The starting design is a 68-residue helical minibinder that sits against a cyanovirin-N domain-containing protein from Sordariales. Every structure and binding effect described here comes from computation, and none is an experimental result.

Target sequence: MQLLTISRWVAAVPALATAVTAYGNFSHTCQDIELVKTDVRATCLDETAAILYTNELDLNLCVGLDQTTAQLKWELLGKFSLYCVNCALAWIPAPLLTCSCAPLAGGNANNATLNLDDGVGNSNGTLTCRTGQGFPVSKPKRST

Starting binder sequence: DRELFARALASYSEEQLELIAEHPEEYAEQLRRMFKRFGGPNGEKLKQFRKAFKKNPALAEELLRRIA

Predicted starting complex, target first:
Amino acid sequence: MQLLTISRWVAAVPALATAVTAYGNFSHTCQDIELVKTDVRATCLDETAAILYTNELDLNLCVGLDQTTAQLKWELLGKFSLYCVNCALAWIPAPLLTCSCAPLAGGNANNATLNLDDGVGNSNGTLTCRTGQGFPVSKPKRST
Amino acid sequence: DRELFARALASYSEEQLELIAEHPEEYAEQLRRMFKRFGGPNGEKLKQFRKAFKKNPALAEELLRRIA
């Protein structure tokens, strides 16, 4: 079993690496990135780089609060806005979601951050996270 | 506008469709927001919606019931 682990890893790694590019680094192909309530809004290039789509992704679908550490985390239907207020985007060095968050059990609110480039991607002009999909908010435009 | 609506519906991955089936209430809220931005559910948008979910018609009707 242990001897075959190395071979199994090599075969699996290339396939997983290809799939991972679908859920991250949206800031590389999107512009005008802003936070609108619980949504990230951005204007993103489609796969041809000829058309820009403006859409909003509700981060409640994929961001939650770690109830032990009071830190933002990627979480299936995490509904971070149940625990967090005063959210904003900070831009150094990436689009950081920054909120004042308190666990359900209570206590003082803590500053929590999450790098959105770690889990928000651009799929052919549409913002995505593993569990969520952006929806368009305006007509598409030509990038040139 | 109908092309944007159809494009958004076609973007769901197979994994996301499975998650929608497991959590219809939460995704119904997101879909309700999307319908509202396109002027609410109407005959054409309902047709496009049912087409996007044709592999699971029961899920499509459950979501539409919750959206209303």

The binder meets a surface of strands and loops. Its helix 1 lies against the target's Tyr53 and Pro136, and helix 2 follows the target loop from Cys129 to Gly132. Helix 3 runs past the target's Leu77, Leu61 and Phe135 and forms salt bridges with Lys79, Asp39, Asp58 and Glu56. Each candidate is made from, and compared with, the best design so far, called the template. Mutations are always in the binder.

## Candidate 1: position 48

What follows from mutating Gln48 to Leu in helix 4?

Prediction: The candidate is favored by the calculation. Neither residue makes lasting contact with the target, so the interface does not explain the gain. Leucine may suit the binder's own helix better. Leu48 joins the template.

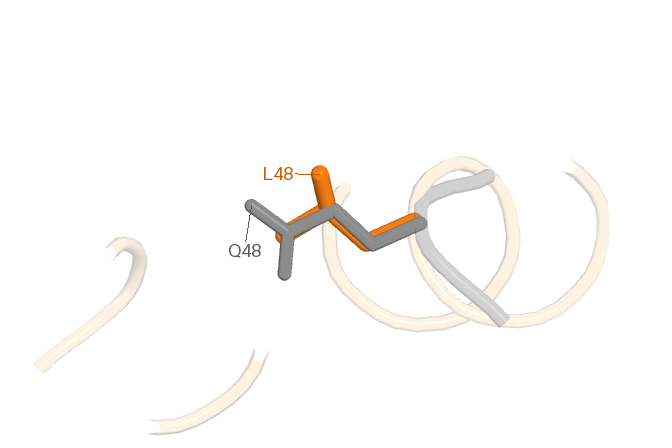
Gln48 to Leu, with the old side chain gray and the new one orange; target residues, blue in these close-ups, are too distant to appear here. Dashes in these pictures mark polar contacts in a single prediction; the text goes by what most predictions agree on, which may be fewer bonds.

## Candidate 2: position 30

How does Gln30 to Asp, in helix 3, fare?

Prediction: It is expected to be a much weaker binder. Gln30 hydrogen bonds to the target's Asp58 and rests against both Asp58 and Leu61. With aspartate, no reliable binding arrangement emerges, plausibly because one negative charge now faces another. Gln30 stays.

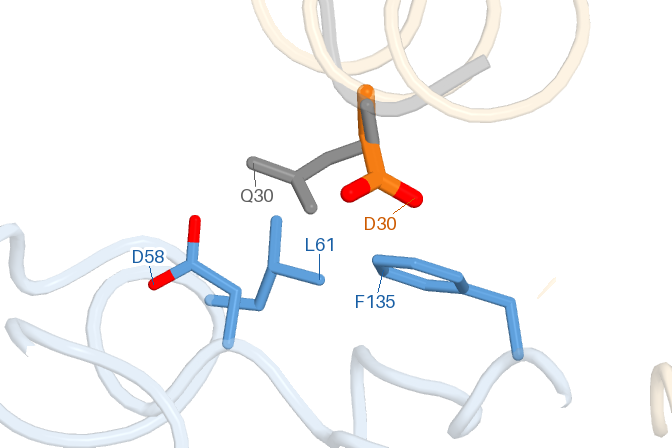
Gln30 to Asp, with the target's Asp58, Leu61 and Phe135.

## Candidate 3: positions 26 and 38

What if Glu26 to Asp and Phe38 to Tyr are combined in helix 3?

Prediction: The pair is predicted to weaken binding and is dropped. Asp26 keeps glutamate's contact with the target's Leu77 and its salt bridge to Lys79, but Tyr38 loses phenylalanine's hold on Pro136. The binder's Arg37 gains contact with Phe135, yet the links from Arg7, Arg33 and Arg37 to the target's Tyr53, Asp58 and Glu56, respectively, disappear. Either mutation could be responsible.

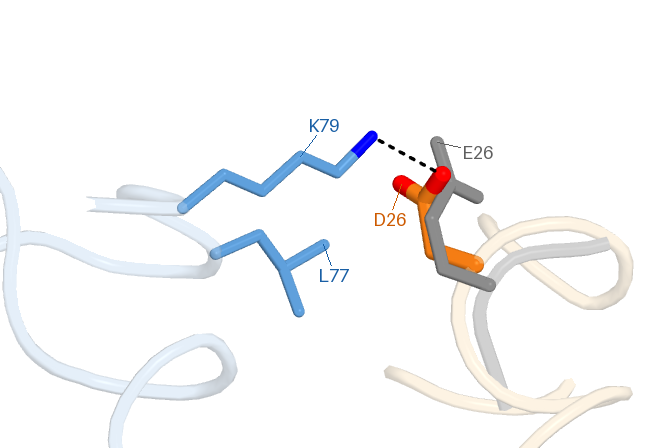
Glu26 to Asp, with the target's Leu77 and Lys79.

## Candidate 4: positions 7 and 8

What comes of Arg7 to His together with Ala8 to Arg in helix 1?

Prediction: Computed affinity is far lower, and both are discarded. Arg7 lies against the target's Tyr53 and hydrogen bonds to it and to the Asn124 backbone, while Ala8 touches Pro136. The candidate cannot be placed with confidence. Histidine may fall short, or arginine may crowd the proline, but the effects cannot be separated.

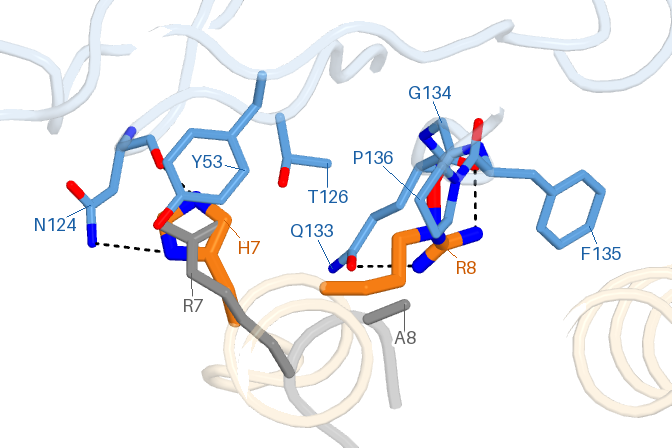
Arg7 to His and Ala8 to Arg, with target residues including Tyr53, Asn124 and Pro136.

## Candidate 5: positions 16 and 19

How does helix 2 respond to Gln16 to Ser plus Leu19 to Tyr?

Prediction: The candidate is strongly disfavored by the calculation. Gln16 hydrogen bonds to the target's Gln133 and to the backbone of Cys129, Arg130 and Gly132, while Leu19 nestles against Leu76 and Thr131. The mutant's position on the target is uncertain. Serine is probably too short for that network, and tyrosine may be too bulky. Neither is kept.

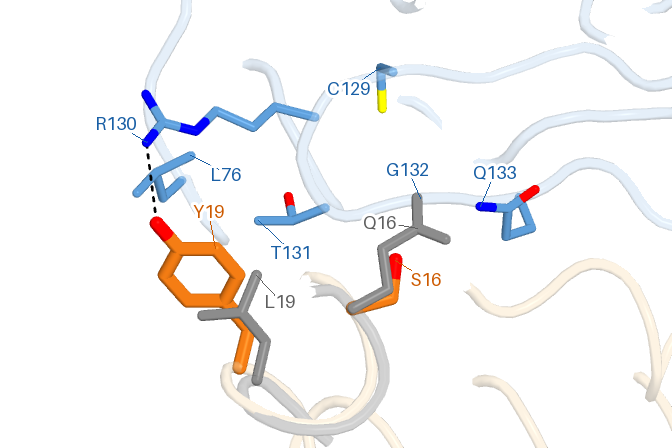
Gln16 to Ser and Leu19 to Tyr, with the target's Leu76 and Cys129 through Gln133.

## Candidate 6: positions 27 and 30

What happens when Tyr27 to Thr accompanies Gln30 to Asp in helix 3?

Prediction: The pair is far inferior by the score and is set aside. Tyr27 covers the target's Leu77 and hydrogen bonds to the Thr131 backbone, a span threonine is unlikely to match. No dependable complex is modelled. Since Asp30 alone has that effect, this says little about Thr27.

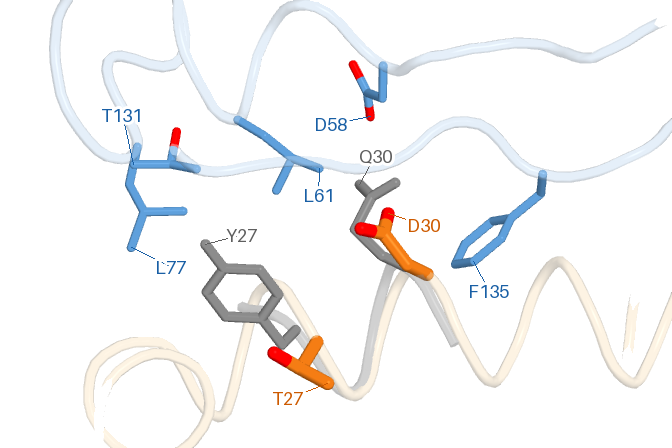
Tyr27 to Thr and Gln30 to Asp, overlaid on the template's pose, with target residues including Asp58, Leu77 and Thr131.

## Candidate 7: position 38

What does Phe38 to Val do at the end of helix 3?

Prediction: Expected affinity is about the same. Valine touches the target's Pro136 as phenylalanine does, and the binder's Arg37 picks up contact with Phe135. A smaller nonpolar group apparently suffices here. The template keeps Phe38.

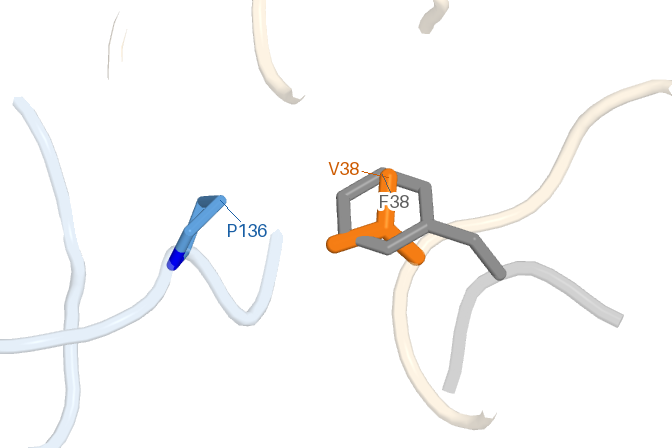
Phe38 to Val, with the target's Pro136.

## Candidate 8: position 4

What is the effect of Leu4 to Gln in helix 1?

Prediction: This mutation is predicted to weaken binding sharply. Leu4 fits among the rings of the target's Tyr53, Pro136 and Pro140, whereas the glutamine version finds no convincing fit. A polar amide is probably a poor partner for this hydrophobic patch. Leu4 remains.

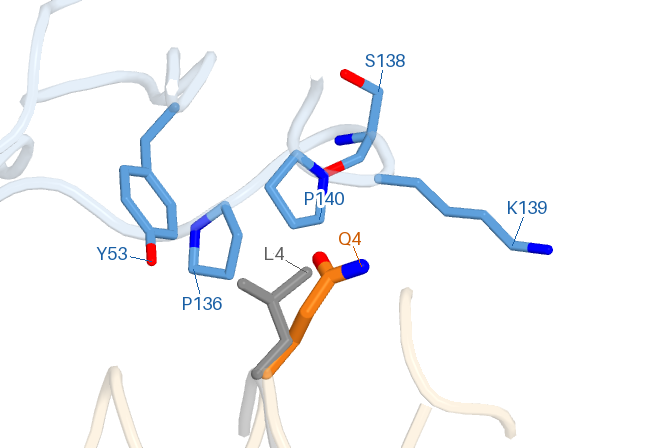
Leu4 to Gln, with target residues including Tyr53, Pro136 and Pro140.

## Candidate 9: position 19

How does Leu19 to Glu, in helix 2, compare?

Prediction: A much weaker binder is expected, so Leu19 stays. Leucine lies against the target's Leu76 and Thr131, and with glutamate the docking becomes unreliable. The likely cost is shielding a charge from water beside a nonpolar side chain.

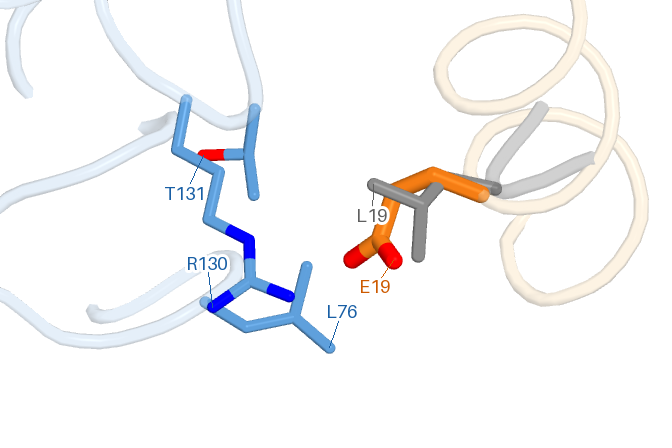
Leu19 to Glu, overlaid on the template's pose, with the target's Leu76, Arg130 and Thr131.

## Candidate 10: position 26

What results from Glu26 to Arg in helix 3?

Prediction: The calculation heavily disfavors it, and Glu26 is retained. Glutamate touches the target's Leu77 and pairs with Lys79. Arginine leaves the binder without a well-defined placement, probably because it repels that lysine. Aspartate, by contrast, preserves the pairing in candidate 3.

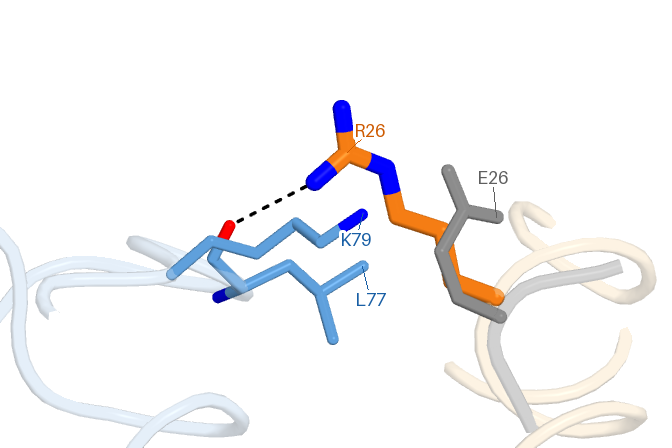
Glu26 to Arg, with the target's Leu77 and Lys79.

## Candidate 11: positions 11 and 30

What about Ser11 to Gly in helix 1 with Gln30 to Asn in helix 3?

Prediction: This candidate is expected to be a much stronger binder, and both mutations enter the template. Ser11 makes a backbone hydrogen bond to the target's Gln133, which Gly11 only grazes. Asn30 keeps glutamine's contact with Leu61 but gives up those with Asp58. These losses do not explain the gain, and neither mutation can be credited alone. Asparagine is about the size of aspartate, which suggests that the trouble with Asp30 is charge.

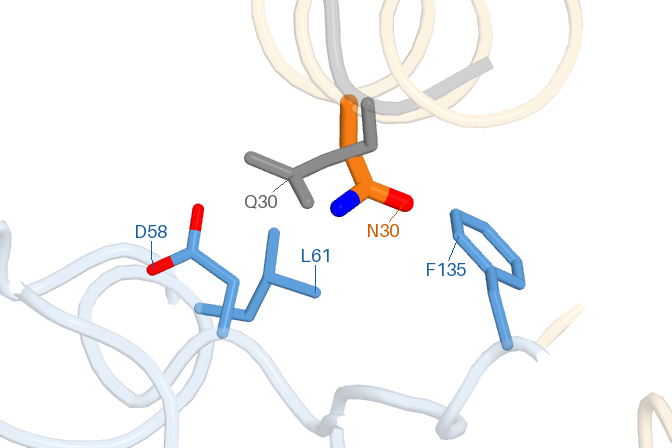
Gln30 to Asn, with the target's Asp58, Leu61 and Phe135.

## Candidate 12: positions 27 and 37

How do Tyr27 to Ser and Arg37 to Gly fare together in helix 3?

Prediction: Modelled affinity is much lower, and neither is adopted. Tyr27 now lies against the target's Leu61 and Leu77 while bonding to the Thr131 backbone. Arg37 pairs with Glu56 and leans on Val137. The candidate yields no trustworthy complex. Both replacements strip away long side chains, and glycine may also loosen the helix, so the cause is unresolved.

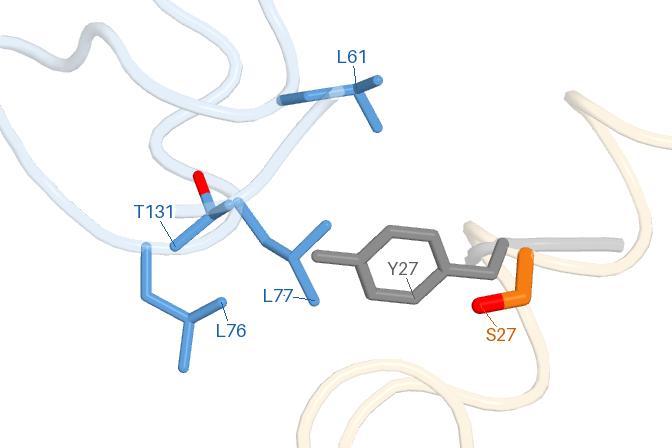
Tyr27 to Ser, overlaid on the template's pose, with the target's Leu61, Leu76, Leu77 and Thr131.

## Candidate 13: positions 31 and 47

What follows from Leu31 to Phe in helix 3 and Lys47 to Arg in helix 4?

Prediction: The pair is predicted to strengthen binding, and both are carried forward. Leu31 has no persistent target contact, but Phe31 reaches the target's Phe135. Position 47 stays off the interface with either residue. The new aromatic contact is a plausible cause, though no candidate isolates it.

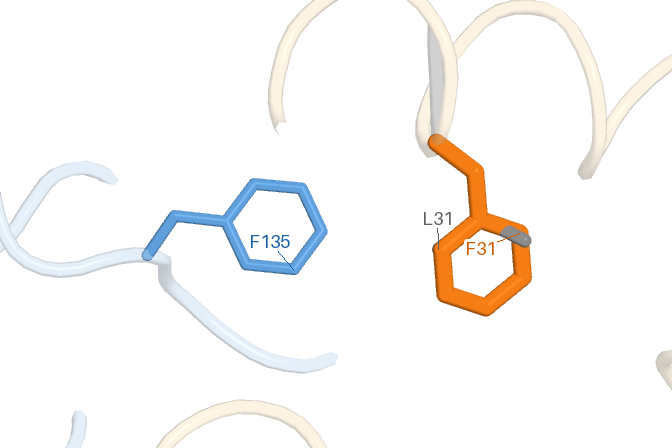
Leu31 to Phe, with the target's Phe135.

## Candidate 14: positions 7 and 8

How does helix 1 take Arg7 to Gln with Ala8 to Ile?

Prediction: The result is markedly inferior by the score, and the template stands. Arg7 hydrogen bonds to the target's Tyr53 and Asn124, which Gln7 scarcely reaches. Ile8 keeps alanine's contact with Pro136 and adds a backbone hydrogen bond to Gln133. The binder's Arg33 gains Phe135, but Asn30 loses it and Leu4 loses Pro140. Shorter reach at 7 or added bulk at 8 could be responsible.

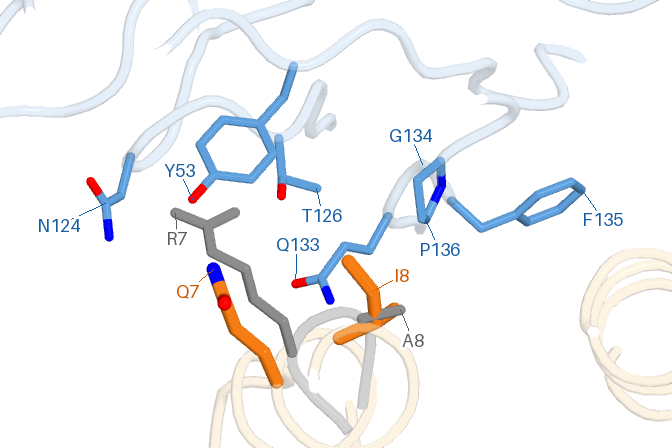
Arg7 to Gln and Ala8 to Ile, with target residues including Tyr53, Asn124, Gln133 and Pro136.

## Candidate 15: position 42

What does Asn42 to Lys do in the loop after helix 3?

Prediction: The calculation has no clear preference. Neither side chain settles against the target, so the added charge presumably has little to act on. Asn42 stays.

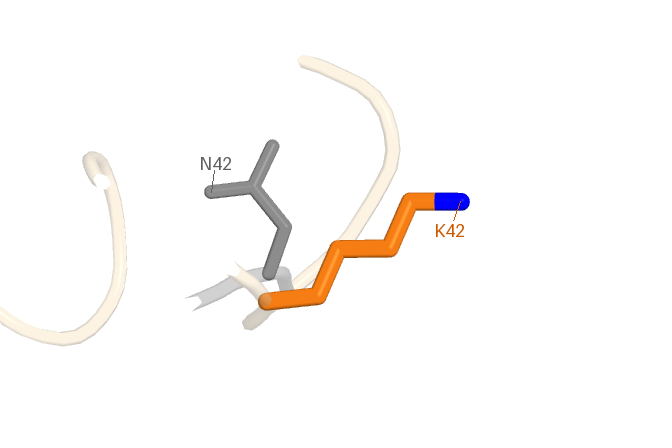
Asn42 to Lys, with no target residue near enough to show.

## Candidate 16: position 19

What is the outcome of Leu19 to Ala in helix 2?

Prediction: Computed affinity hardly changes, and Leu19 is kept. Alanine loses leucine's contact with the target's Thr131 and only brushes Leu76. The binder's Gln16 moves against Thr131 while losing its bond to the Arg130 backbone, and Ala10 gains a backbone hydrogen bond to Gln133. These adjustments may compensate. The site seems to accept a smaller side chain more readily than glutamate's charge.

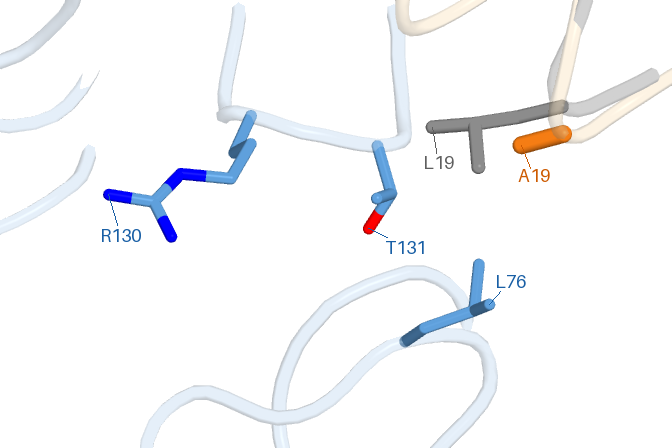
Leu19 to Ala, with the target's Leu76, Arg130 and Thr131.

## Candidate 17: position 7

How does Arg7 to Tyr, in helix 1, compare?

Prediction: The two are about level by the score, so Arg7 remains. Tyrosine still lies against the target's Tyr53 and hydrogen bonds to Asn124 and its backbone, although the bond to Tyr53 goes. The binder's Ala8 and Arg37 gain contact with Phe135 as Asn30 loses it. Reach and hydrogen bonding appear to matter more here than positive charge.

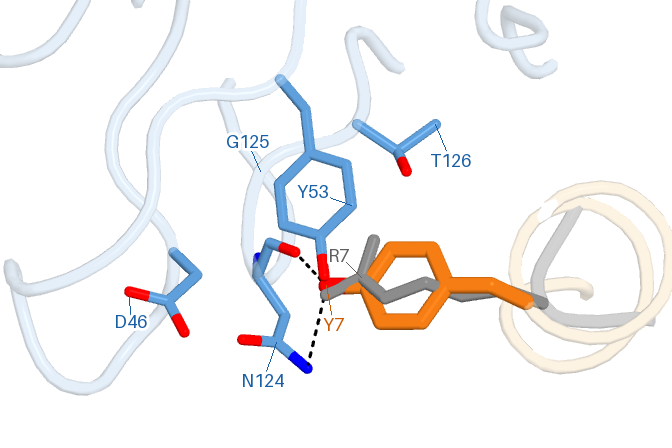
Arg7 to Tyr, with target residues including Tyr53, Asn124 and Thr126.

## The final design

The best design is candidate 13, carrying Ser11 to Gly, Gln30 to Asn, Leu31 to Phe, Lys47 to Arg and Gln48 to Leu. Its interface is confidently modelled, and its predicted affinity is far higher than the starting design's.

Final binder sequence: DRELFARALAGYSEEQLELIAEHPEEYAENFRRMFKRFGGPNGEKLRLFRKAFKKNPALAEELLRRIA

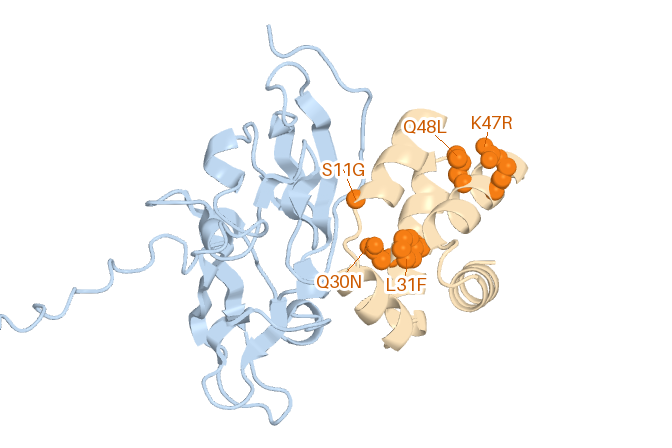
The final complex, with the target pale blue, the binder pale orange and side chains that differ from the start as orange spheres.

## What this target wants

The predictions favor nonpolar contact with the target's exposed rings and leucines. On the binder, that means leucine at 4 against Tyr53, Pro136 and Pro140, phenylalanine or valine at 38 beside Pro136, and leucine or alanine at 19 near Leu76. The best design also gathers Asn30, Phe31 and Met34 around the target's Phe135 and includes Gly11, though their separate contributions are unknown.

Around these, the favored designs use long side chains that can hydrogen bond: arginine or tyrosine at 7 toward the target's Tyr53 and Asn124, Gln16 along the loop from Cys129 to Gln133, and Tyr27 reaching the Thr131 backbone. The binder's Arg33 and Arg37 meet the acidic Asp39, Asp58 and Glu56. Evidence for keeping Ala8, Gln16, Tyr27 and Arg37 comes only from paired mutations.

The calculations most clearly argue against polar glutamine at 4, charged glutamate at 19, arginine at 26 near the target's Lys79, and aspartate at 30 near its Asp58.